Editing a minibinder against a rhodanese domain protein

A phenylalanine on a surface helix is the landmark of this site, with small alanines and several charged side chains around it. It belongs to a rhodanese domain-containing protein from Actinomycetota, the target of a 65-residue helical minibinder.

Target sequence: MGEQRTWQHRTVWNRTAAVGVLFGSLVFLGCSSKEEVVIPPASAEQVTRLDSAQGKALIDSPAKVLVVDVRPRGEYMSGHLVGAQSIDSTDQAAWEFRTAELDKDLPTVVYCSTAACSENAAGMLIGAGFTQVYDLGGIADWDPSELSVDKPG

Starting binder: GISLSEMVDQFVEEARNSGASLDDLYDDFFYDLLDYWRAEGFSYEELARAVAKGHRAYKRLKREQ

Predicted starting complex, target first:
Amino acid sequence: MGEQRTWQHRTVWNRTAAVGVLFGSLVFLGCSSKEEVVIPPASAEQVTRLDSAQGKALIDSPAKVLVVDVRPRGEYMSGHLVGAQSIDSTDQAAWEFRTAELDKDLPTVVYCSTAACSENAAGMLIGAGFTQVYDLGGIADWDPSELSVDKPG
Amino acid sequence: GISLSEMVDQFVEEARNSGASLDDLYDDFFYDLLDYWRAEGFSYEELARAVAKGHRAYKRLKREQ
Repeated sequence: MGEQRTWQHRTVWNRTAAVGVLFGSLVFLGCSSKEEVVIPPASAEQVTRLDSAQGKALIDSPAKVLVVDVRPRGEYMSGHLVGAQSIDSTDQAAWEFRTAELDKDLPTVVYCSTAACSENAAGMLIGAGFTQVYDLGGIADWDPSELSVDKPG
Repeated sequence: GISLSEMVDQFVEEARNSGASLDDLYDDFFYDLLDYWRAEGFSYEELARAVAKGHRAYKRLKREQ
């Protein structure tokens, strides 16, 4: 669903009650793990890892989410997640200019060809002041039934 | 050669005449701009101004779609 307005409507109650605690990333209940995909809350101090199902759910959600492909430009051109922006993390000028134009308070999903590359880029985003960084890992490790770059956007 | 500012103008012209995705054209333009800047030795300030000009143009074109 689109969440649309209301960033001010129920400020007090919604912010405090829903935010901090509830569904942390942690499942400490024997609550039956239904098929629901739960997105862990973000932290401005560290990266939040997602598995493929969580990544797909966040990207497909009605929320405004930034999706950043940090691979070299040629790999991005060969196929990337729908809606992903090309921001080559090995190109200092590309990194500087393109990240500066993003809204750093939006949920931001980053991915690369490998988990190590993605983790490094996620840390760079935290260092650049992004407050909701989600590391989707490396394409090589994705569950292909959930995520695929075979169809460029 | 052409200036970085002229490359922005070429991007705008291509975006208006092409059926290609604006986002794809903008990404291509941005990386071509970086390659040209490096190859020709323009100053970083010239690059920054061209990047800003290109981004404003991209936003304007996006609103027009």

All structures and binding changes here were computed, and none was checked by measurement. The starting binder met that phenylalanine, target F97, with its second and third helices. In each round a script edited the best binder so far, which I call the parent.

Round 1 combined D28->W, Y31->M, R38->K and A48->L. Binder D28 and R38 had formed salt bridges with target R73 and D91, respectively, Y31 had hydrogen-bonded to the target backbone at S86 and D88, and A48 had touched target F97. In the prediction, the set appeared to impair binding severely. No reliable bound structure emerged, so no one edit could be blamed.

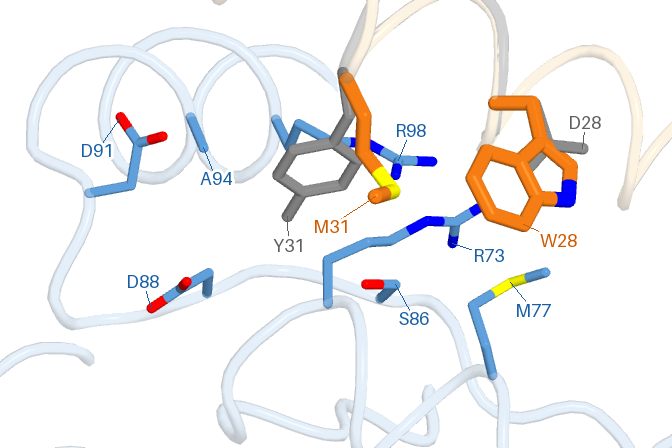
Y31->M and D28->W overlaid on the parent's pose, with old side chains gray, new ones orange and target residues, including R73, S86 and D88, blue. The close-ups each come from a single predicted structure, whose polar contacts are dashed; a bond that most other predictions lack is treated as absent in the text.

Round 2 made Y44->L and H55->E in helix 3. Y44 had hydrogen-bonded to target E96 and rested on F97, while H55 had lain against target E101. The modelled interaction lost much of the parent's strength. Its geometry was uncertain, but leucine cannot make that hydrogen bond, and glutamate may have repelled E101.

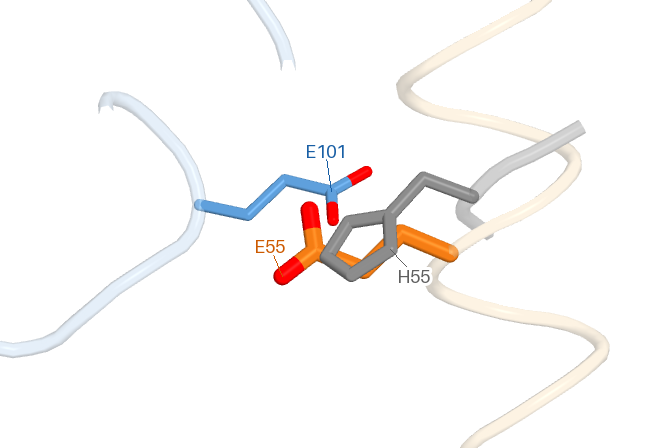
H55->E beside target E101.

Round 3 paired D27->E with H55->R. D27 in helix 2 had formed salt bridges with target R73 and R98, and H55 had touched target E101. The variant was expected to bind less tightly than the parent. E27 kept the bridges, R55 paired with E101 and binder W37 reached target A93, but binder Y31 stopped packing against target D88. These contacts did not clearly explain the loss.

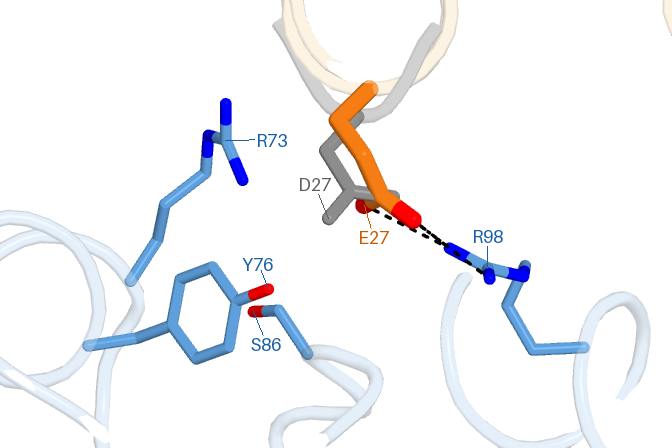
D27->E among target R73, Y76, S86 and R98.

Round 4 tried D28->E and G54->N. D28 had paired with target R73, and G54 had no lasting target contact. Predicted affinity was essentially unaltered, and the parent stayed. The binder shifted, leaving E28 only grazing target R73 and M77, while binder D27 and Y31 gained contacts with target S86. Gains and losses may have cancelled.

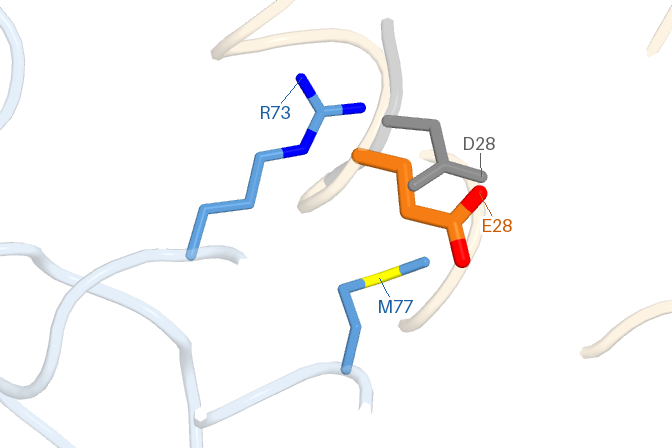
D28->E near target R73 and M77.

Round 5 brought D24->L, F30->P, L34->E and V51->L. D24 had brushed target R73, F30 had sat against target A94, F97 and R98, L34 against target A93 and A94, and V51 against target F97. Relative to the parent, the set sharply lowered predicted affinity. The binder could not be placed reliably. Proline probably disturbed helix 2, and glutamate put a charge where nonpolar packing had been.

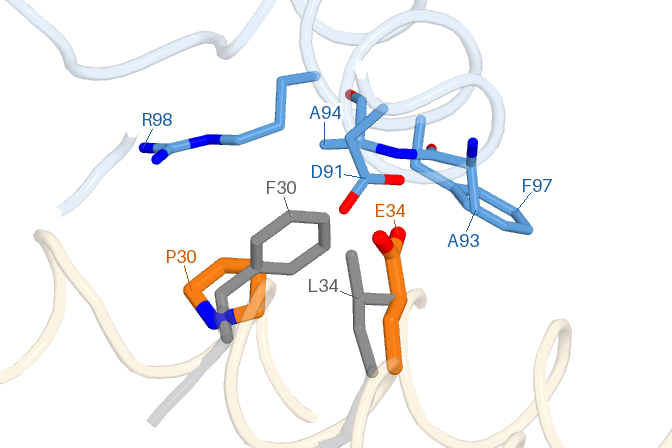
L34->E and F30->P overlaid on the parent's pose, near target A93, A94 and F97.

Round 6 made E14->R and D27->Q. E14 in helix 1 had no steady partner on the target, whereas D27 had bridged target R73 and R98. The pair appeared to improve binding in the model and became the parent. Q27 hydrogen-bonded to target Y76 and the S86 backbone, packing against both residues. Binder Y31 also engaged S86 more closely, giving up packing on target D88 and A94. Because R14 stayed off the interface, glutamine's hydrogen-bonding amide seemed the likelier cause, though it was never tested alone.

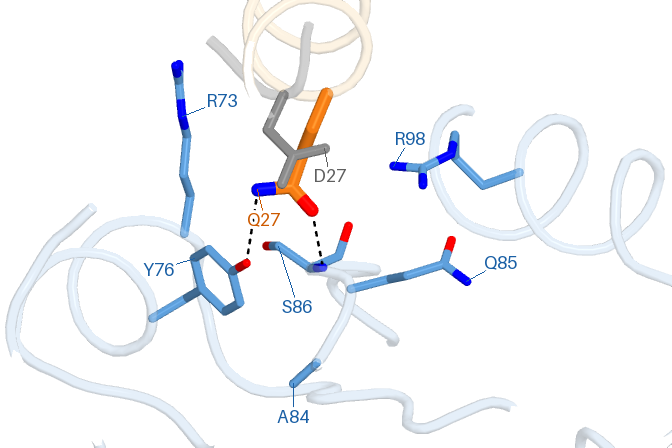
D27->Q among target R73, Y76, S86 and R98.

Round 7 tested H55->R alone, replacing the histidine that lay against target E101. The computed interaction was far weaker than the parent's. Arginine hardly reached E101 here, so the edit may have surrendered packing without earning a salt bridge.

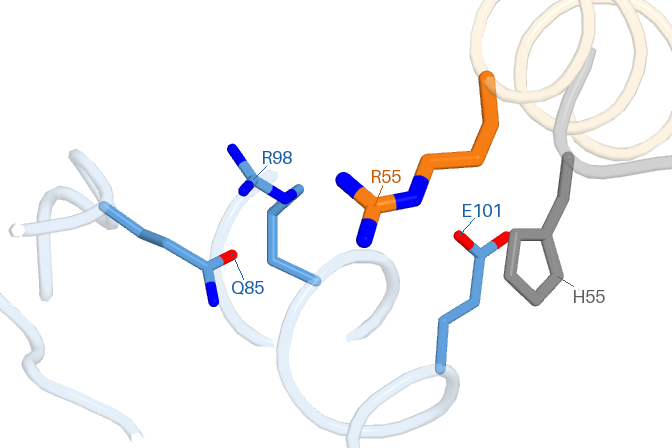
H55->R with target Q85, R98 and E101.

Round 8 tested H55->Y at the same contact with target E101. This variant was predicted to bind more tightly than the parent and was carried forward. Tyrosine kept the packing and added a hydrogen bond to the E101 backbone, which plausibly supplied the gain.

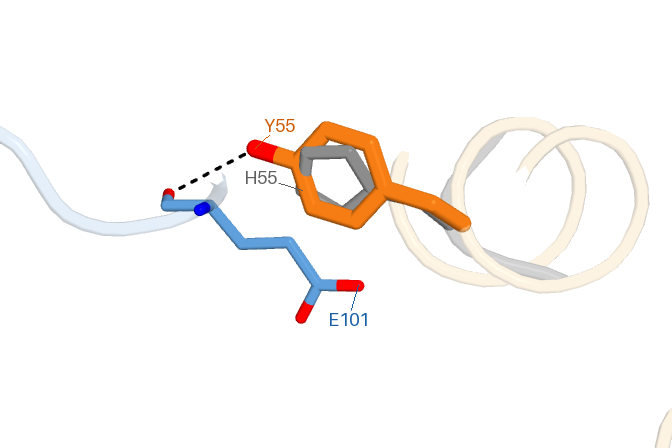
H55->Y beside target E101.

Round 9 made Q27->Y, where glutamine had hydrogen-bonded to target Y76 and the S86 backbone. Predicted affinity was badly compromised. No dependable pose was found, but a bulky ring probably could not reproduce the amide's fit.

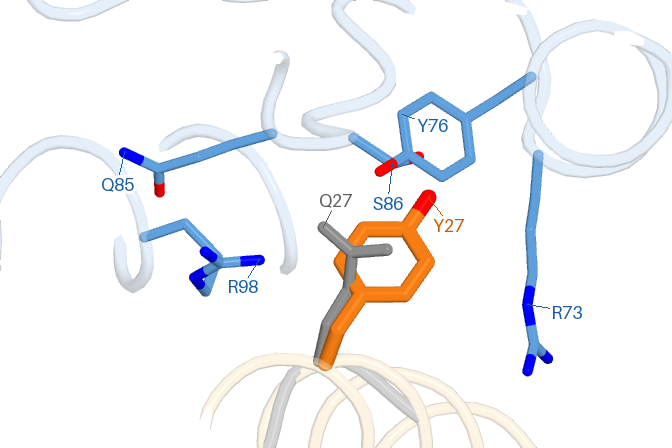
Q27->Y overlaid on the parent's pose, near target Y76 and S86.

Round 10 made F30->K, replacing the ring that rested on target A94, F97 and R98. With the parent as baseline, it greatly lowered computed affinity. The binding mode was unresolved. A flexible, charged lysine was presumably a poor substitute for a broad hydrophobic face.

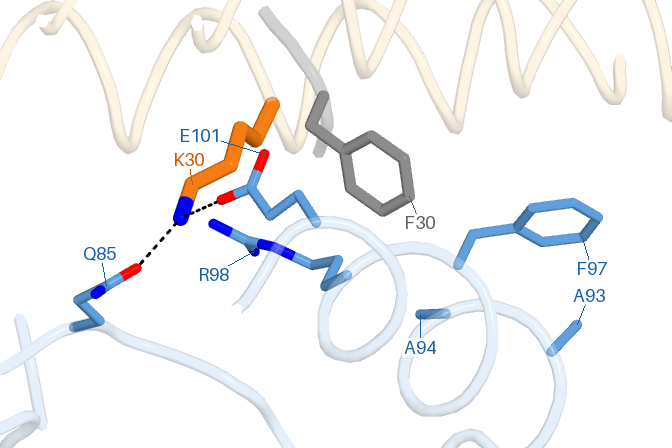
F30->K near target A94, F97 and R98.

Round 11 made Y31->N. The tyrosine had packed against target R73 and S86 and hydrogen-bonded to S86 and the D88 backbone. The edit appeared to impair modelled binding severely. New contacts could not be assigned, though asparagine was probably too short to span those partners.

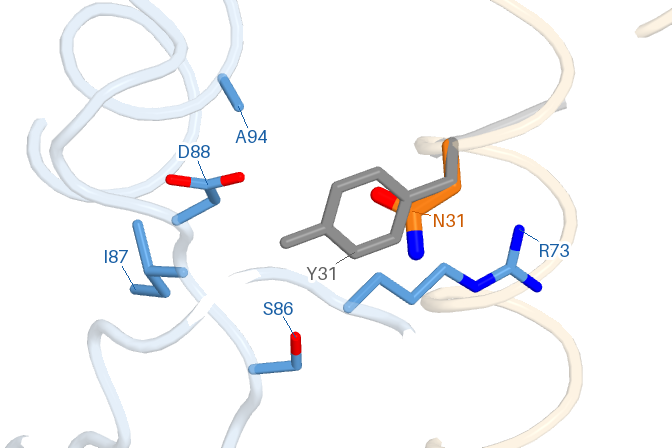
Y31->N overlaid on the parent's pose, near target R73, S86 and D88.

Round 12 combined Q27->H, D28->N, Y31->R and Y55->R. Q27 had held target Y76 and S86, D28 target R73, Y31 target R73, S86 and D88, and Y55 target E101. The predicted interaction lost a great deal of strength against the parent. There was no trustworthy pose, but removing an acid and adding a positive charge near R73 may have contributed.

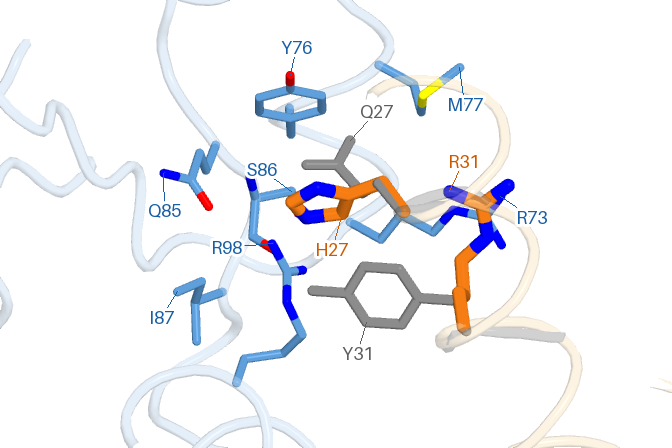
Q27->H and Y31->R overlaid on the parent's pose, near target R73, Y76 and S86.

Round 13 brought F30->I, L34->R, R38->P and Y44->F. Together F30 and L34 had covered target A93, A94, F97 and R98, while R38 had paired with target D91 and Y44 had met target E96 and F97. The variant was expected to bind far less tightly than the parent. With no settled structure, the suspects included a helical proline, lost packing and the missing tyrosine hydroxyl.

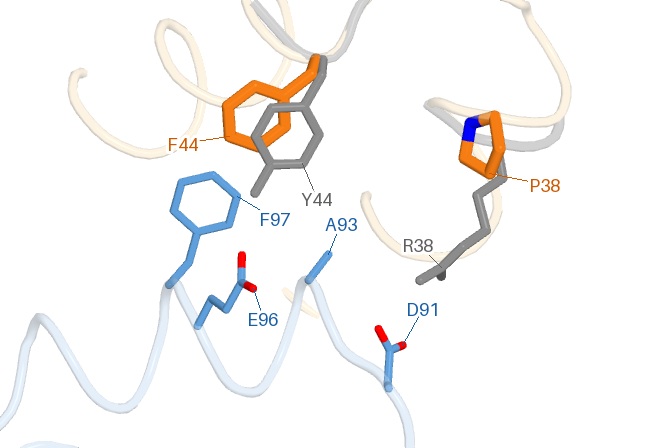
Y44->F and R38->P overlaid on the parent's pose, near target D91, E96 and F97.

Round 14 paired F30->Y with L47->Y, both at residues that had packed against target F97. Computed affinity was heavily compromised. The placement was uncertain, but larger, more polar side chains may have crowded the space around that ring.

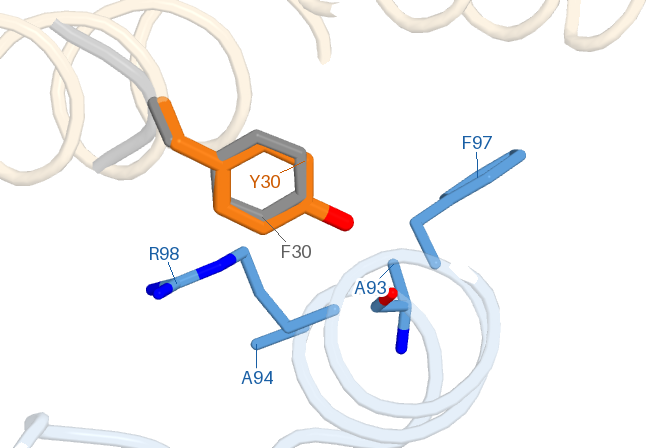
F30->Y overlaid on the parent's pose, near target A94, F97 and R98.

Round 15 combined D28->E, L34->M, R38->H and V51->M. The old residues had contacted, in order, target R73, the A93 and A94 pair, D91 and F97. Against the parent, the set lowered predicted affinity steeply. No clear pose resulted. Histidine may have lost the D91 salt bridge, and the longer methionines may have fitted poorly.

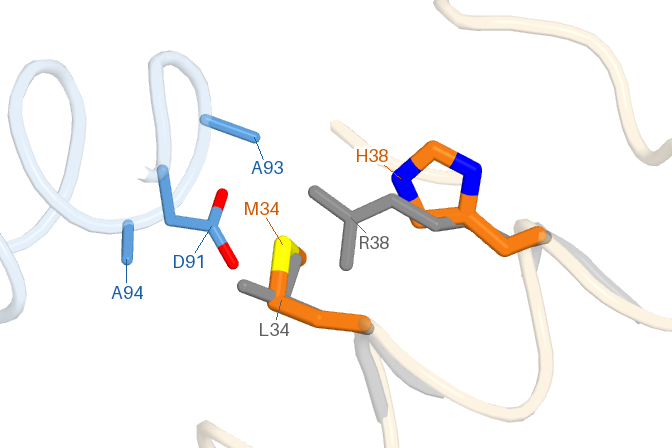
L34->M and R38->H overlaid on the parent's pose, near target D91, A93 and A94.

Round 16 made Y31->Q and W37->T. Y31 had engaged target R73, S86 and D88, while W37 had only skimmed target A93. The pair appeared to impair predicted binding severely. The complex was poorly defined. Losing tyrosine seemed the likelier cause given round 11, although W37->T could have contributed.

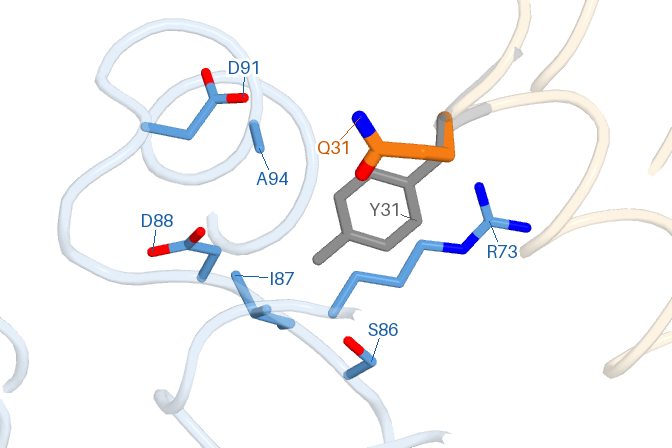
Y31->Q overlaid on the parent's pose, near target R73, S86 and D88.

Round 17 combined G19->D, D28->E, G54->N and Y55->R. Neither G19, in a loop, nor G54 had made steady target contact, while D28 had paired with target R73 and Y55 had held target E101. The modelled interaction gained strength, and the variant became the parent. E28 kept the R73 bridge, and binder D35 joined it. R55 both packed against E101 and formed a salt bridge with it, while D19 and N54 stayed off the target. Binder Q27 and Y31 gained packing on target Q85 and D88, respectively, and binder F30 lost target A94. Since arginine at 55 had fared poorly in round 7, the accompanying edits may have helped position it, but none could be credited individually.

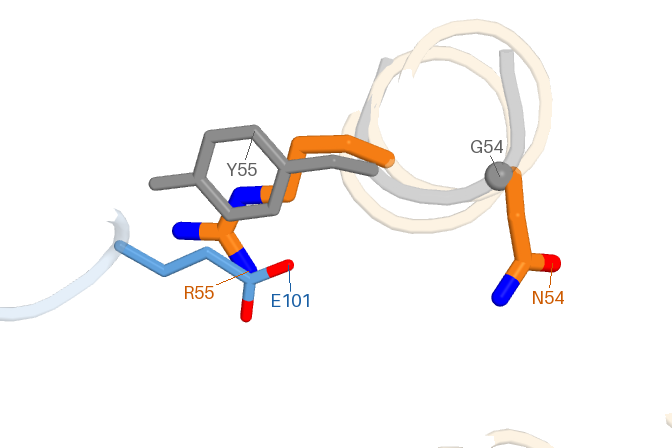
Y55->R and G54->N with target E101.

Round 18 made A48->M, where alanine had touched target F97. The variant was predicted to bind less tightly than the parent. Methionine still packed against F97, so the contacts did not explain the loss, though the space may suit a small side chain.

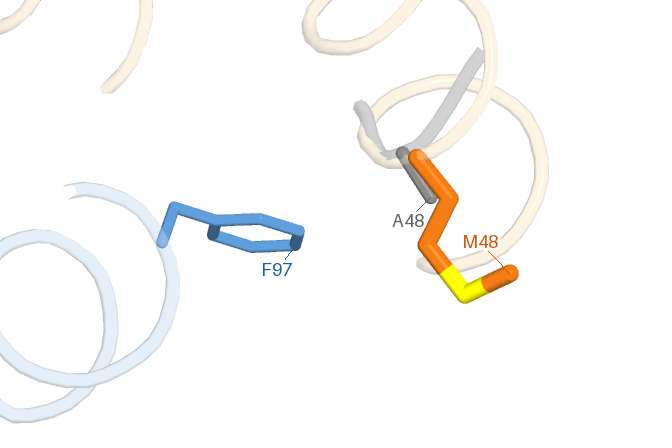
A48->M beside target F97.

The best design overall came from round 17 and was predicted to bind far better than the start, with a confidently modelled interface. It carried E14->R, G19->D, D27->Q, D28->E, G54->N and H55->R.

Final binder: GISLSEMVDQFVERARNSDASLDDLYQEFFYDLLDYWRAEGFSYEELARAVAKNRRAYKRLKREQ

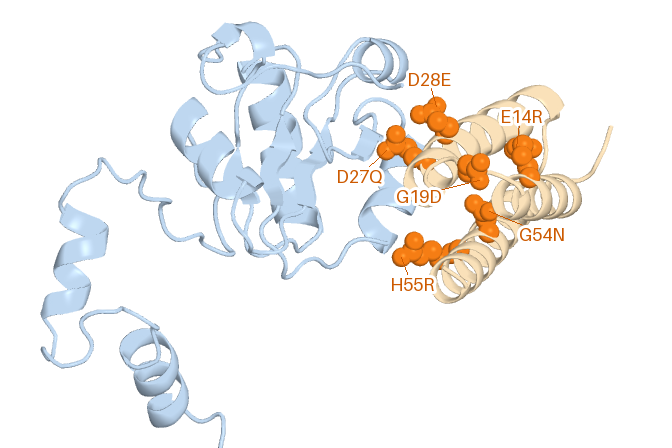
The whole final complex, with the target pale blue, the binder pale orange and side chains that differ from the start as orange spheres.

Overall, the predictions favored a close hydrophobic fit around target F97, supplied by binder F30, Y44, L47, V51 and a small A48, with L34 covering target A93 and A94. Along the target strand at S86, they favored glutamine at binder position 27 and tyrosine at 31, both able to hydrogen-bond to the backbone.

The favored design also matched the surrounding charges, although these contacts were mostly not tested singly. Binder E28, D32 and D35 faced target R73, binder R38 paired with target D91, and binder Y44 and Y26 hydrogen-bonded to target E96 and E101, respectively. Binder position 55 did well against E101 as tyrosine, and as arginine only in one combination. The predictions argued against replacing Y31, putting lysine at 30 or tyrosine at 27, and enlarging A48. Less directly, they also disfavored prolines in helix 2 and charges at 34.